A patch that places exposed aromatic rings beside a charged loop asks two things of a binder: nonpolar surface to cover the rings, and polar partners for the loop's charges and backbone. The target here, a DUF3820 family protein, posed that problem to an antibody Fv. All structures were modeled, and every statement about binding is a prediction drawn from those models, with nothing measured.

Target sequence: MSAIGKQTTDNGQPSMDQQKQLIKLAHTKMPFGKYEGRYLIDLPEYYVVWYHNKGFPKGELGQQLQLIYELKLNGLEHLIRTIKIKFPKP

Starting Fv: VH: EVQLVQSGAEVKKPGSSVKVSCKASGYTFSKLRISWVRQAPGQGLEWMGEIRIEKDETYYAQKFQGRVTITADESTSTAYMELSSLRSEDTAVYYCARPKKRSYTGLFYWGQGTLVTVSS VL: NFMLTQPHSVSESPGKTVTISCTRSSGDIGIEYVQWYQQRPGSAPTTVIYRDDERPSGVPDRFSGSIDSSSNSASLTISGLKTEDEADYYCQSYDPFTTSYVFGGGTKLTVL

Predicted complex (target, then binder):
């Protein structure tokens, strides 16, 4: 079961907070390291796997990287790319 | 060219605090990231923390968490590092340093260093 | 959390080639960029290599950097050694888990 599935409401649909979280995720850039400035969804898979195996950092970034890991694991990257297009940031 | 000019050497007693300044010139100060790195006599380089001035975000090495405070004053284009509860092992040269644009995982511009001596 | 281990010292004659190693204790050396610094006594460090193998403007092309995944290490290679290359050399990587810069212990290069 993916982390996205665990963050939905009892009826299996994203809550308002979850939808807002996914929109923010789609527009979040990596703030540290080798790939600083790259959108989280565009991080190379090996880099996200490294975070997963080492343990994600605490806080919002860690939660976002966990979601990116799960999205890549489940082949759902297109969901985030579609959200980026549908909900552009100014 | 960006220059980082630090305050002069200091002699401190154990238990006191020191505040070292780092004046930046030659670039928009609010866009800078300033790290602090120390070097005890005959020893290697040790990263202490960093401020990202535009967002007022600070990050500290775990070893110094609770003892170090890094701040910046945009009106004077000056970053500060304050280390409290000084011990003799805090005797070191303290450097401010910054990355260059698009190369944030390393440090390119360094101040001249500030010797802080903590006498027992 | 990882450490970078360098030899304490290396020496070589003028005109020869030296390689300084930087071995990462855990996690892949290639996961983050490695940077190399030169430090002369009484002076602040200066960058000689960044992003594993790139030279800043003004650094001679006899300085080169490389990554070796099999030994989990980075290397600084200095060819055509000159007496002015005598200095301390530090490798450095980044730990995104702790948001910190991690330095190796340093290597004293002596040019005989």
């Amino acid at each position: 079961m993916s982390a996205i599935g665990k963050q939905t409401t009892d009826n299996g649909q994203p809550s308002m907070d979850q939808q807002k979280q996914l929109i923010k995720l789609a527009h979040t850039k990596m703030p540290f390291g080798k790939y600083e400035g790259r959108y989280l969804i565009d991080l190379p898979e090996y880099y996200v796997v490294w975070y997963h195996n080492k343990g994600f950092p605490k806080g919002e970034l860690g939660q976002q990287l966990q979601l990116i890991y799960e999205l890549k694991l489940n082949g759902l990257e297109h969901l985030i790319r579609t959200i980026k297009i549908k909900f552009p940031k100014p | 060219e960006v220059q980082l000019v630090q305050s002069g050497a200091e002699v401190k007693k154990p238990g006191s605090s020191v505040k070292v300044s780092c004046k930046a010139s030659g670039y928009t100060f609010s866009k800078l990231r300033i790290s602090w790195v120390r070097q005890a006599p005959g020893q290697g380089l040790e990263w202490m923390g960093e401020i990202r001035i535009e967002k007022d975000e600070t990050y500290y090495a775990q070893k110094f968490q609770g003892r170090v405070t890094i701040t910046a004053d945009e009106s004077t284009s000056t970053a500060y590092m304050e280390l409290s509860s000084l011990r003799s092992e805090d005797t070191a040269v303290y450097y401010c340093a910054r990355p260059k644009k698009r190369s944030y995982t390393g440090l390119f511009y360094w101040g001249q260093g500030t010797l802080v001596t903590v006498s027992s | 959390n990882f450490m970078l281990t360098q030899p304490h010292s290396v020496s070589e004659s003028p005109g020869k080639t030296v390689t300084i190693s930087c071995t990462r204790s855990s996690g892949d050396i290639g996961i983050e960029y490695v940077q190399w610094y030169q430090q002369r006594p009484g002076s602040a460090p200066t960058t000689v290599i960044y992003r594993d193998d790139e030279r800043p403007s003004g650094v001679p092309d006899r300085f080169s950097g490389s990554i070796d995944s099999s030994s989990n290490s980075a290397s600084l290679t200095i060819s055509g050694l000159k007496t002015e290359d005598e200095a301390d050399y530090y490798c450095q990587s980044y730990d995104p888990f702790t948001t910190s810069y991690v330095f190796g212990g340093g290597t004293k290069l002596t040019v005989l």

Residues are numbered sequentially along each chain. At the start, the light chain lay against target helix residues Y46, Y47, W50, Y51 and K54 and loop residues F32, G33, K34 and G55. The heavy chain met target P31, G33 and E36. Each trial mutated the best design so far, called the reference.

Trial 1 combined heavy-chain R52W and light-chain Y94S. The arginine had formed a salt bridge with target E36 and a hydrogen bond to the P31 backbone, while the tyrosine lay against target F32 and G33. Predicted affinity was far lower, and the complex could not be modeled reliably. Losing the charge pair, the ring or both could explain this.

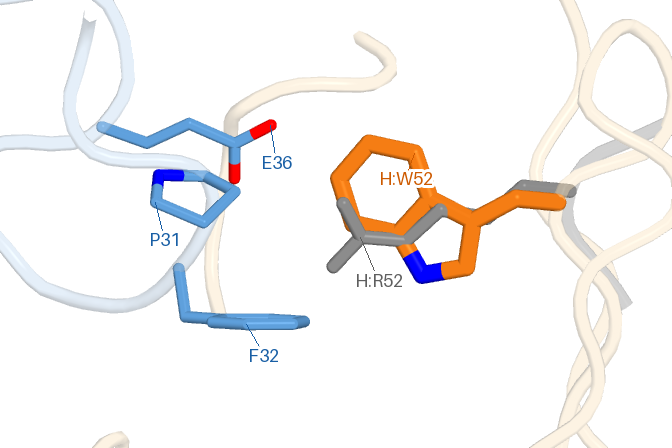
Heavy-chain R52W is overlaid on the reference pose, with the old side chain gray, the new one orange, and target P31, F32 and E36 blue. These views use one predicted model apiece and draw its polar contacts as dashes; a bond that most other predictions lack is treated as absent in the text.

Trial 2 made light-chain E32D and Y33F. Both residues had touched target K34, and the glutamate also met target G33 and hydrogen-bonded to Y47 and the K34 backbone. The variant greatly underperformed in silico and had no dependable pose. Aspartate may have been too short for those bonds, though the missing tyrosine hydroxyl could also have mattered.

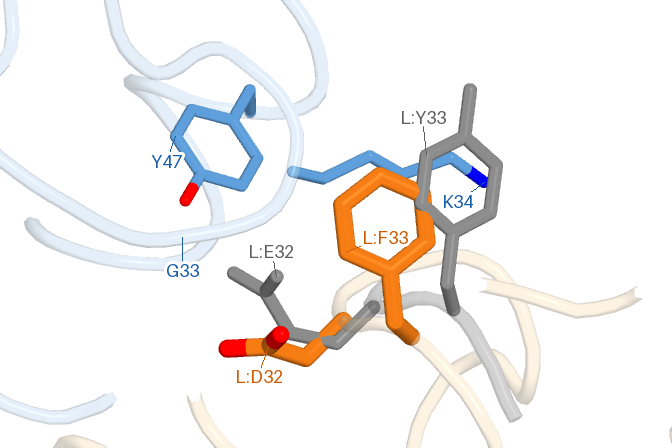
Light-chain E32D and Y33F are shown with target G33, K34 and Y47.

Trial 3 paired heavy-chain F108A, at a position without lasting target contact, with light-chain Y94F, over target F32 and G33. Predicted affinity was higher, and this became the reference. The new ring kept both contacts, while heavy-chain Y104 left target E36. A ring without a hydroxyl may suit this nonpolar spot, but the two mutations' effects were not separated.

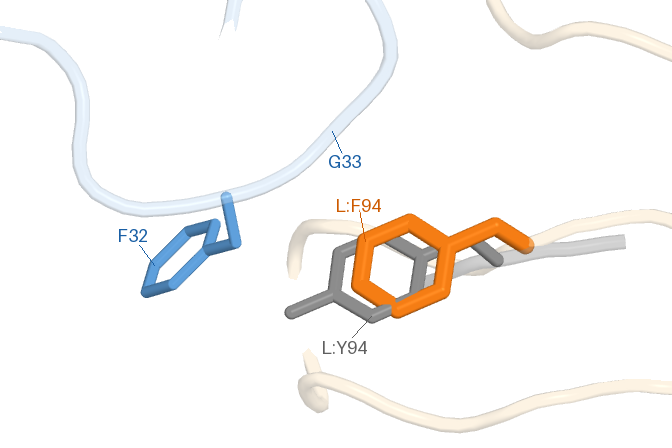
Light-chain Y94F is shown with target F32 and G33.

Trial 4 introduced heavy-chain R102S and light-chain Y33R and P96A. The arginine had grazed target E36, the tyrosine had rested on target K34, and the proline on target W50 and Y51. Predicted affinity fell sharply, leaving no trustworthy pose. Plausibly, the new arginine repelled the lysine, or alanine covered the rings poorly.

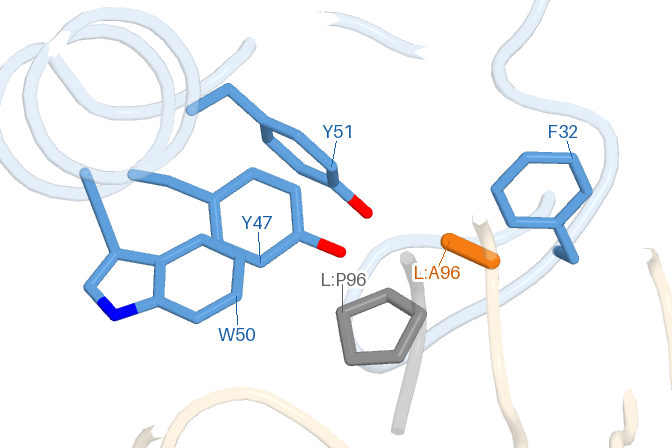
Light-chain P96A is shown with target F32, Y47, W50 and Y51.

Trial 5 joined heavy-chain R102K, near target E36, to light-chain G30D and I31W. The glycine backbone had hydrogen-bonded to target K34, and the isoleucine had nestled against target Y46, Y47 and W50. This design underperformed in silico. The lysine reached target E36, and the aspartate kept the backbone bond and touched target W50. The tryptophan lay on target W50, Y51 and K54, suggesting that it was too bulky for the isoleucine's niche.

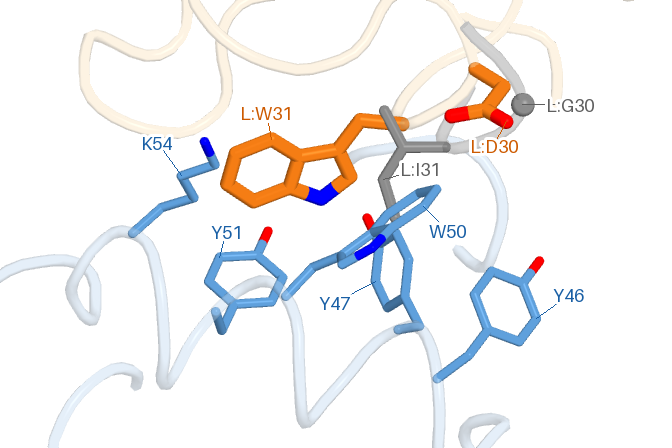
Light-chain I31W and G30D are shown with target Y46, Y47, W50, Y51 and K54.

Trial 6 made heavy-chain R33T and light-chain S26T and F94Y. The arginine had been salt-bridged to target E36, the serine had no regular partner, and the phenylalanine covered target F32 and G33. Predicted affinity was lower, and the pose was uncertain. The lost charge was a likely cause, perhaps along with the restored hydroxyl.

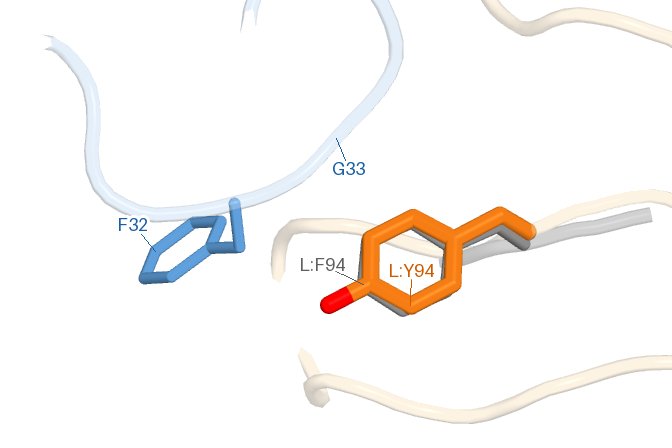
Light-chain F94Y is shown with target F32 and G33.

Trial 7 combined heavy-chain S103T with light-chain I31E and F97M. The isoleucine had sat on target Y46, Y47 and W50. The serine only brushed target G33, K34 and E36, and the phenylalanine target W50, K54 and G55. The variant underperformed badly in silico, without a reliable placement. Burying a carboxylate among aromatic rings was probably costly.

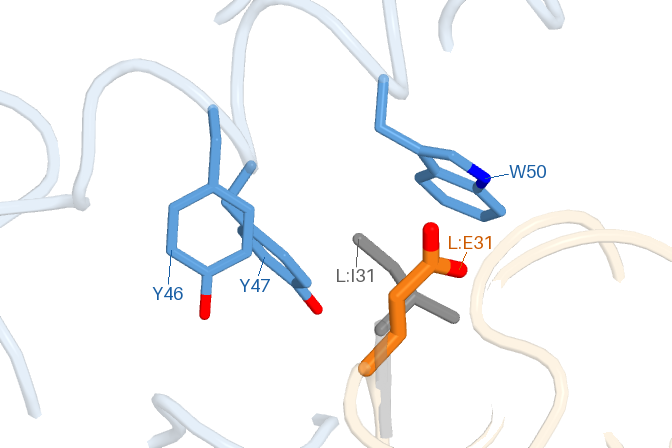
Light-chain I31E is shown with target Y46, Y47 and W50.

Trial 8 tested heavy-chain K31E, outside the contact surface, heavy-chain R102G, near target E36, and light-chain Y33L, on target K34. Predicted affinity dropped. Leucine still touched that lysine, but the glycine had no partner and heavy-chain T105 lost target G33. A more flexible heavy-chain loop or the missing ring might have been responsible.

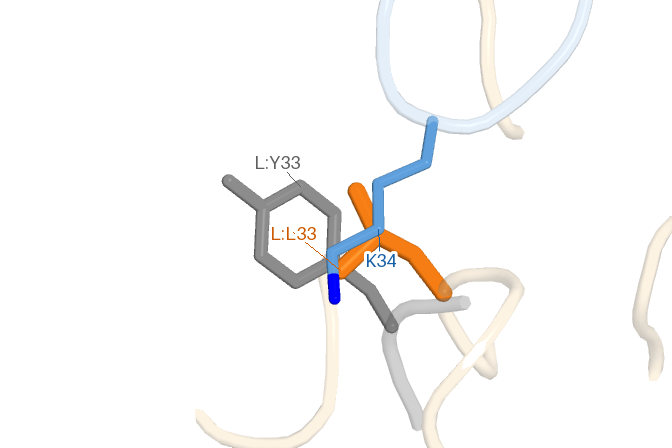
Light-chain Y33L is shown with target K34.

Trial 9 made heavy-chain S103N, which altered a residue skimming target G33, K34 and E36, and light-chain T99V, against target F32. Predicted affinity was essentially unchanged, so neither was kept. Asparagine skimmed target K34 and E36, and valine, similar in shape to threonine, preserved its contact.

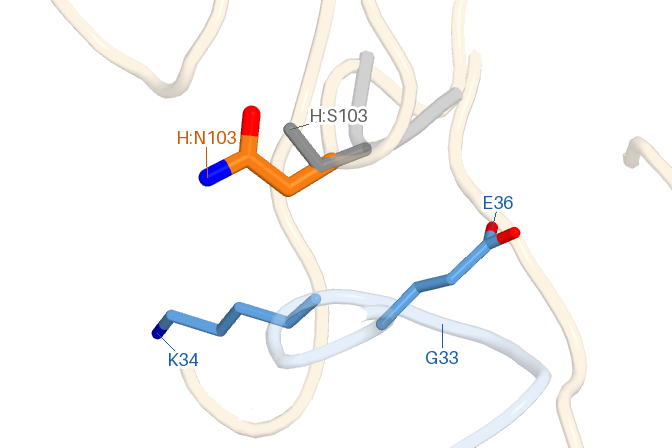
Heavy-chain S103N is shown with target G33, K34 and E36.

Trial 10 introduced light-chain E32N and F97N. The glutamate had hydrogen-bonded to target Y47 and the K34 backbone, while the phenylalanine lightly met target W50, K54 and G55. Predicted affinity was much lower, and no clear pose emerged. A shorter, neutral amide probably replaced the glutamate poorly, although nonpolar surface was also removed.

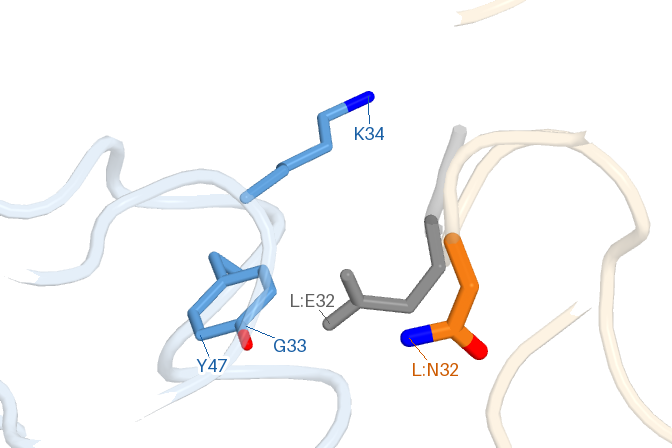
Light-chain E32N is overlaid on the reference pose beside target G33, K34 and Y47.

Trial 11 changed heavy-chain CDR3 through R102D, Y104P and T105Q. The arginine had grazed target E36, the tyrosine had no persistent contact, and the threonine touched target G33. The variant performed about equally in silico, and the reference stayed. Aspartate made no lasting contact, proline met target E36, and glutamine hydrogen-bonded to the target backbone at G33 and K34. Such bonds may merely have replaced bonds to water.

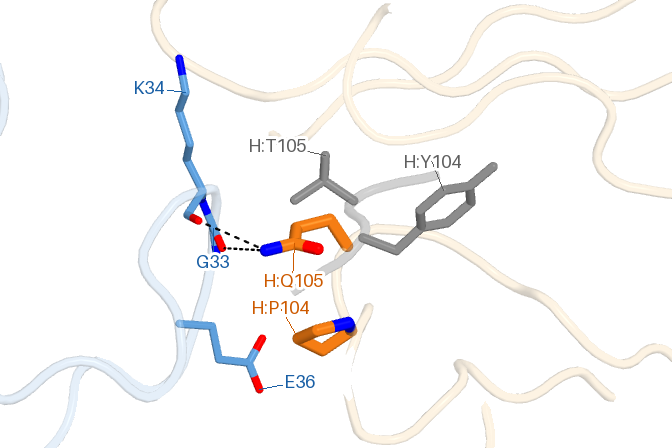
Heavy-chain T105Q and Y104P are shown with target G33, K34 and E36.

Trial 12 paired heavy-chain R33H, at the salt bridge to target E36, with light-chain Y101F, at a residue without a regular target partner. Predicted affinity declined, and the binding geometry was unresolved. Histidine is shorter than arginine and mostly neutral, so it probably could not sustain the bridge.

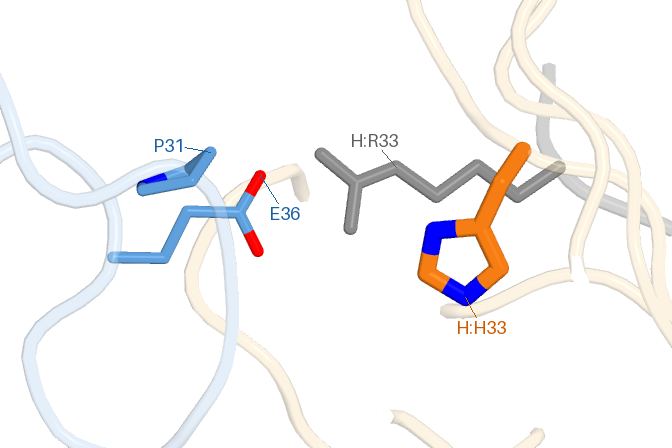
Heavy-chain R33H is shown with target P31 and E36.

Trial 13 combined heavy-chain K100T with light-chain G30Y and T99V. The lysine had no lasting contact, the glycine backbone bonded to target K34, and the threonine touched target F32. The variant outperformed the reference by a wide margin in silico and replaced it. Tyrosine kept the backbone bond and covered target Y46 and W50, and valine stayed on target F32. Light-chain D28 gained a hydrogen bond to target W50 as light-chain P96 left that ring, and heavy-chain Y104 returned to target E36. Added aromatic packing seemed the likeliest cause, since the valine had accompanied no gain in trial 9.

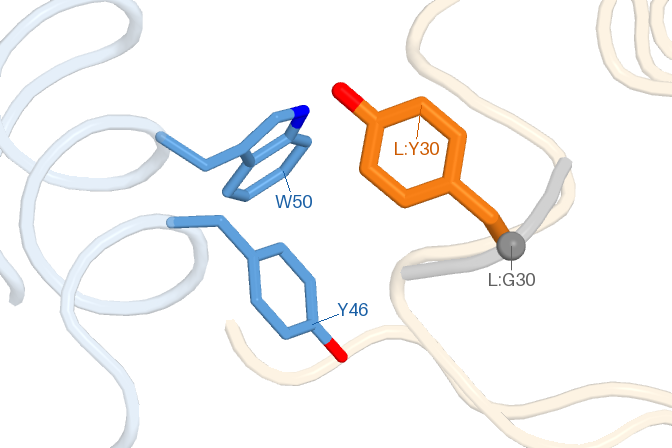
Light-chain G30Y is shown with target Y46 and W50.

Trial 14 made heavy-chain K101E, off the contact surface, and light-chain Y30G, at the ring covering target Y46 and W50. Predicted affinity was lower. The backbone bond survived, but the ring's contacts vanished and light-chain D28 lost target W50. Contacts regained elsewhere apparently did not compensate, which supported a role for the tyrosine.

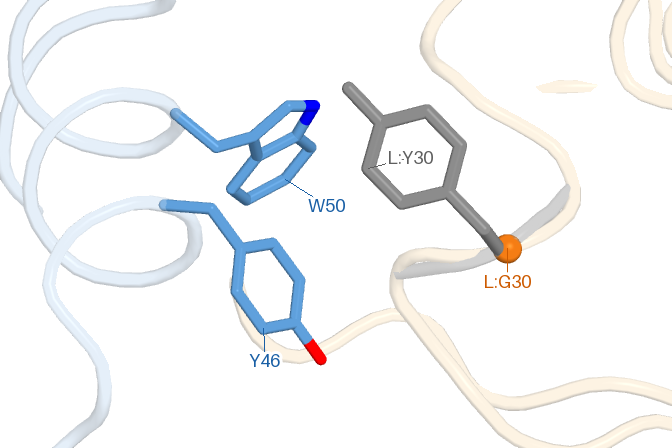
Light-chain Y30G is shown with target Y46 and W50.

Trial 15 tested heavy-chain L32I and T105Q. The leucine had no regular target partner, and the threonine rested on target G33. Predicted affinity held about level, and neither mutation was retained. Glutamine made the same contact, suggesting a tolerant position.

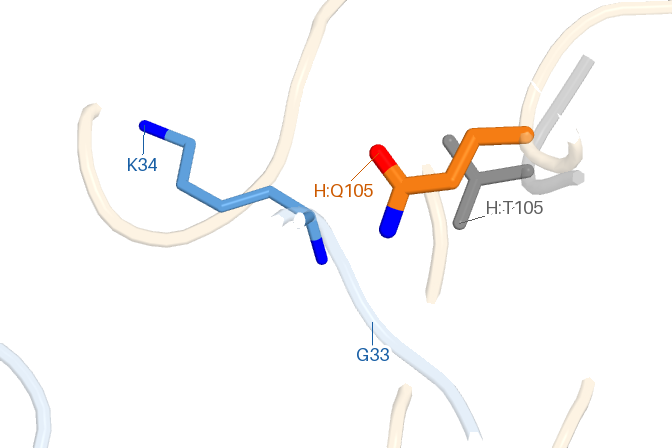
Heavy-chain T105Q is shown with target G33 and K34.

Trial 16 introduced light-chain E32L, D52P and F94V. The glutamate had bonded to target K34 and Y47, the aspartate had brushed target K34, and the phenylalanine had covered target F32 and G33. The design underperformed severely in silico and could not be placed with confidence. Leucine's side chain cannot hydrogen-bond, proline restricts the backbone and valine covers less than a ring, so any of them might have contributed.

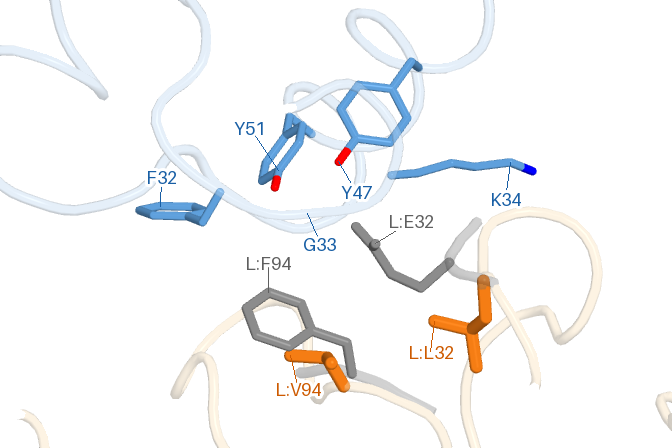
Light-chain E32L and F94V are overlaid on the reference pose beside target F32, G33, K34, Y47 and Y51.

Trial 17 paired light-chain E32S, at the same hydrogen-bonding glutamate, with light-chain V99L, against target F32. Predicted affinity was far lower, with no credible pose. Leucine may have crowded its site, but every variant lacking this glutamate had fared similarly, pointing to a need for its reach and charge.

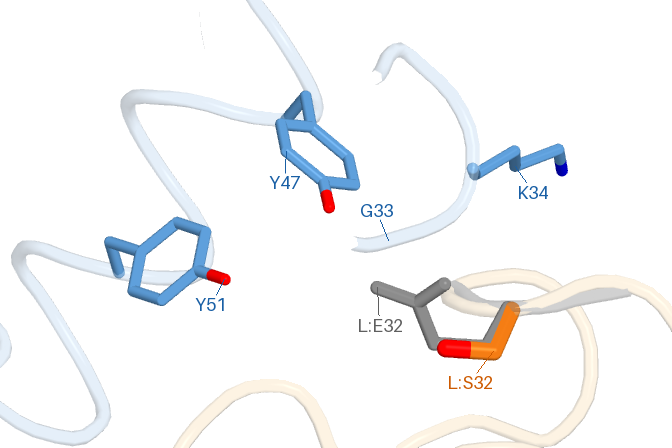
Light-chain E32S is overlaid on the reference pose beside target G33, K34, Y47 and Y51.

Trial 18 combined heavy-chain K101E and light-chain Y101F, at positions without sustained target contact. The variant outperformed the reference in silico and took its place. Neither new residue engaged the target, though heavy-chain R52 recovered a salt bridge to target E36 that had lapsed since the start. The contacts did not explain how the mutations helped. Both had appeared in underperforming variants, which suggested that their companions in trials 12 and 14 caused those losses.

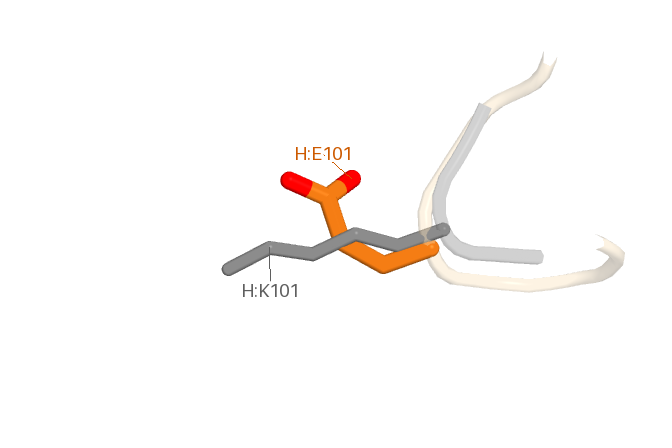
Heavy-chain K101E is shown, with no target residue near enough to draw.

The design from trial 18 was the best overall, with a confidently modeled interface and far higher predicted affinity than the start. It carried heavy-chain K100T, K101E and F108A, and light-chain G30Y, Y94F, T99V and Y101F.

Final Fv: VH: EVQLVQSGAEVKKPGSSVKVSCKASGYTFSKLRISWVRQAPGQGLEWMGEIRIEKDETYYAQKFQGRVTITADESTSTAYMELSSLRSEDTAVYYCARPTERSYTGLAYWGQGTLVTVSS VL: NFMLTQPHSVSESPGKTVTISCTRSSGDIYIEYVQWYQQRPGSAPTTVIYRDDERPSGVPDRFSGSIDSSSNSASLTISGLKTEDEADYYCQSFDPFTVSFVFGGGTKLTVL

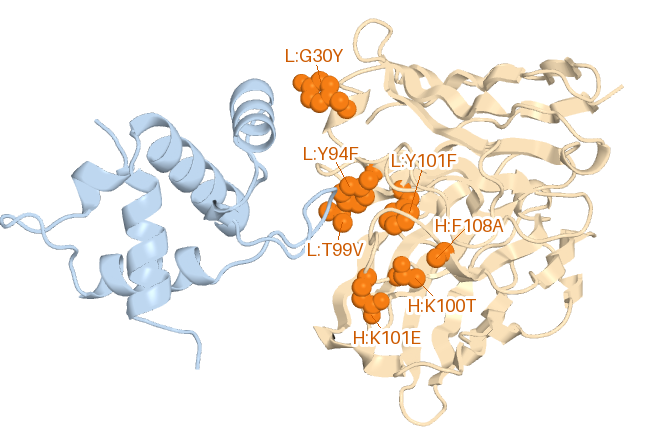
The final complex is shown with the target pale blue, the binder pale orange, and side chains that differ from the start as orange spheres.

Because mutations always came in groups, the preferences of single positions remained inferences. On the target's aromatic surface, the predictions favored well-fitted nonpolar cover from the light chain: tyrosine at 30 over target Y46 and W50, isoleucine at 31 against target Y46, Y47 and W50, and phenylalanine at 94 over target F32 and G33. Light-chain P96, F97 and V99 completed that cover, and light-chain Y33 lay along target K34.

For polar partners, the predictions favored glutamate at light-chain 32, bonded to target Y47 and the K34 backbone, and arginines at heavy-chain 33 and 52, paired with target E36. Heavy-chain positions 102 to 105 accepted several substitutions. The changes to avoid, by these predictions, were shortening or neutralizing that glutamate, replacing either arginine, putting charge or great bulk at light-chain 31, and removing the rings at light-chain 30, 33 or 94.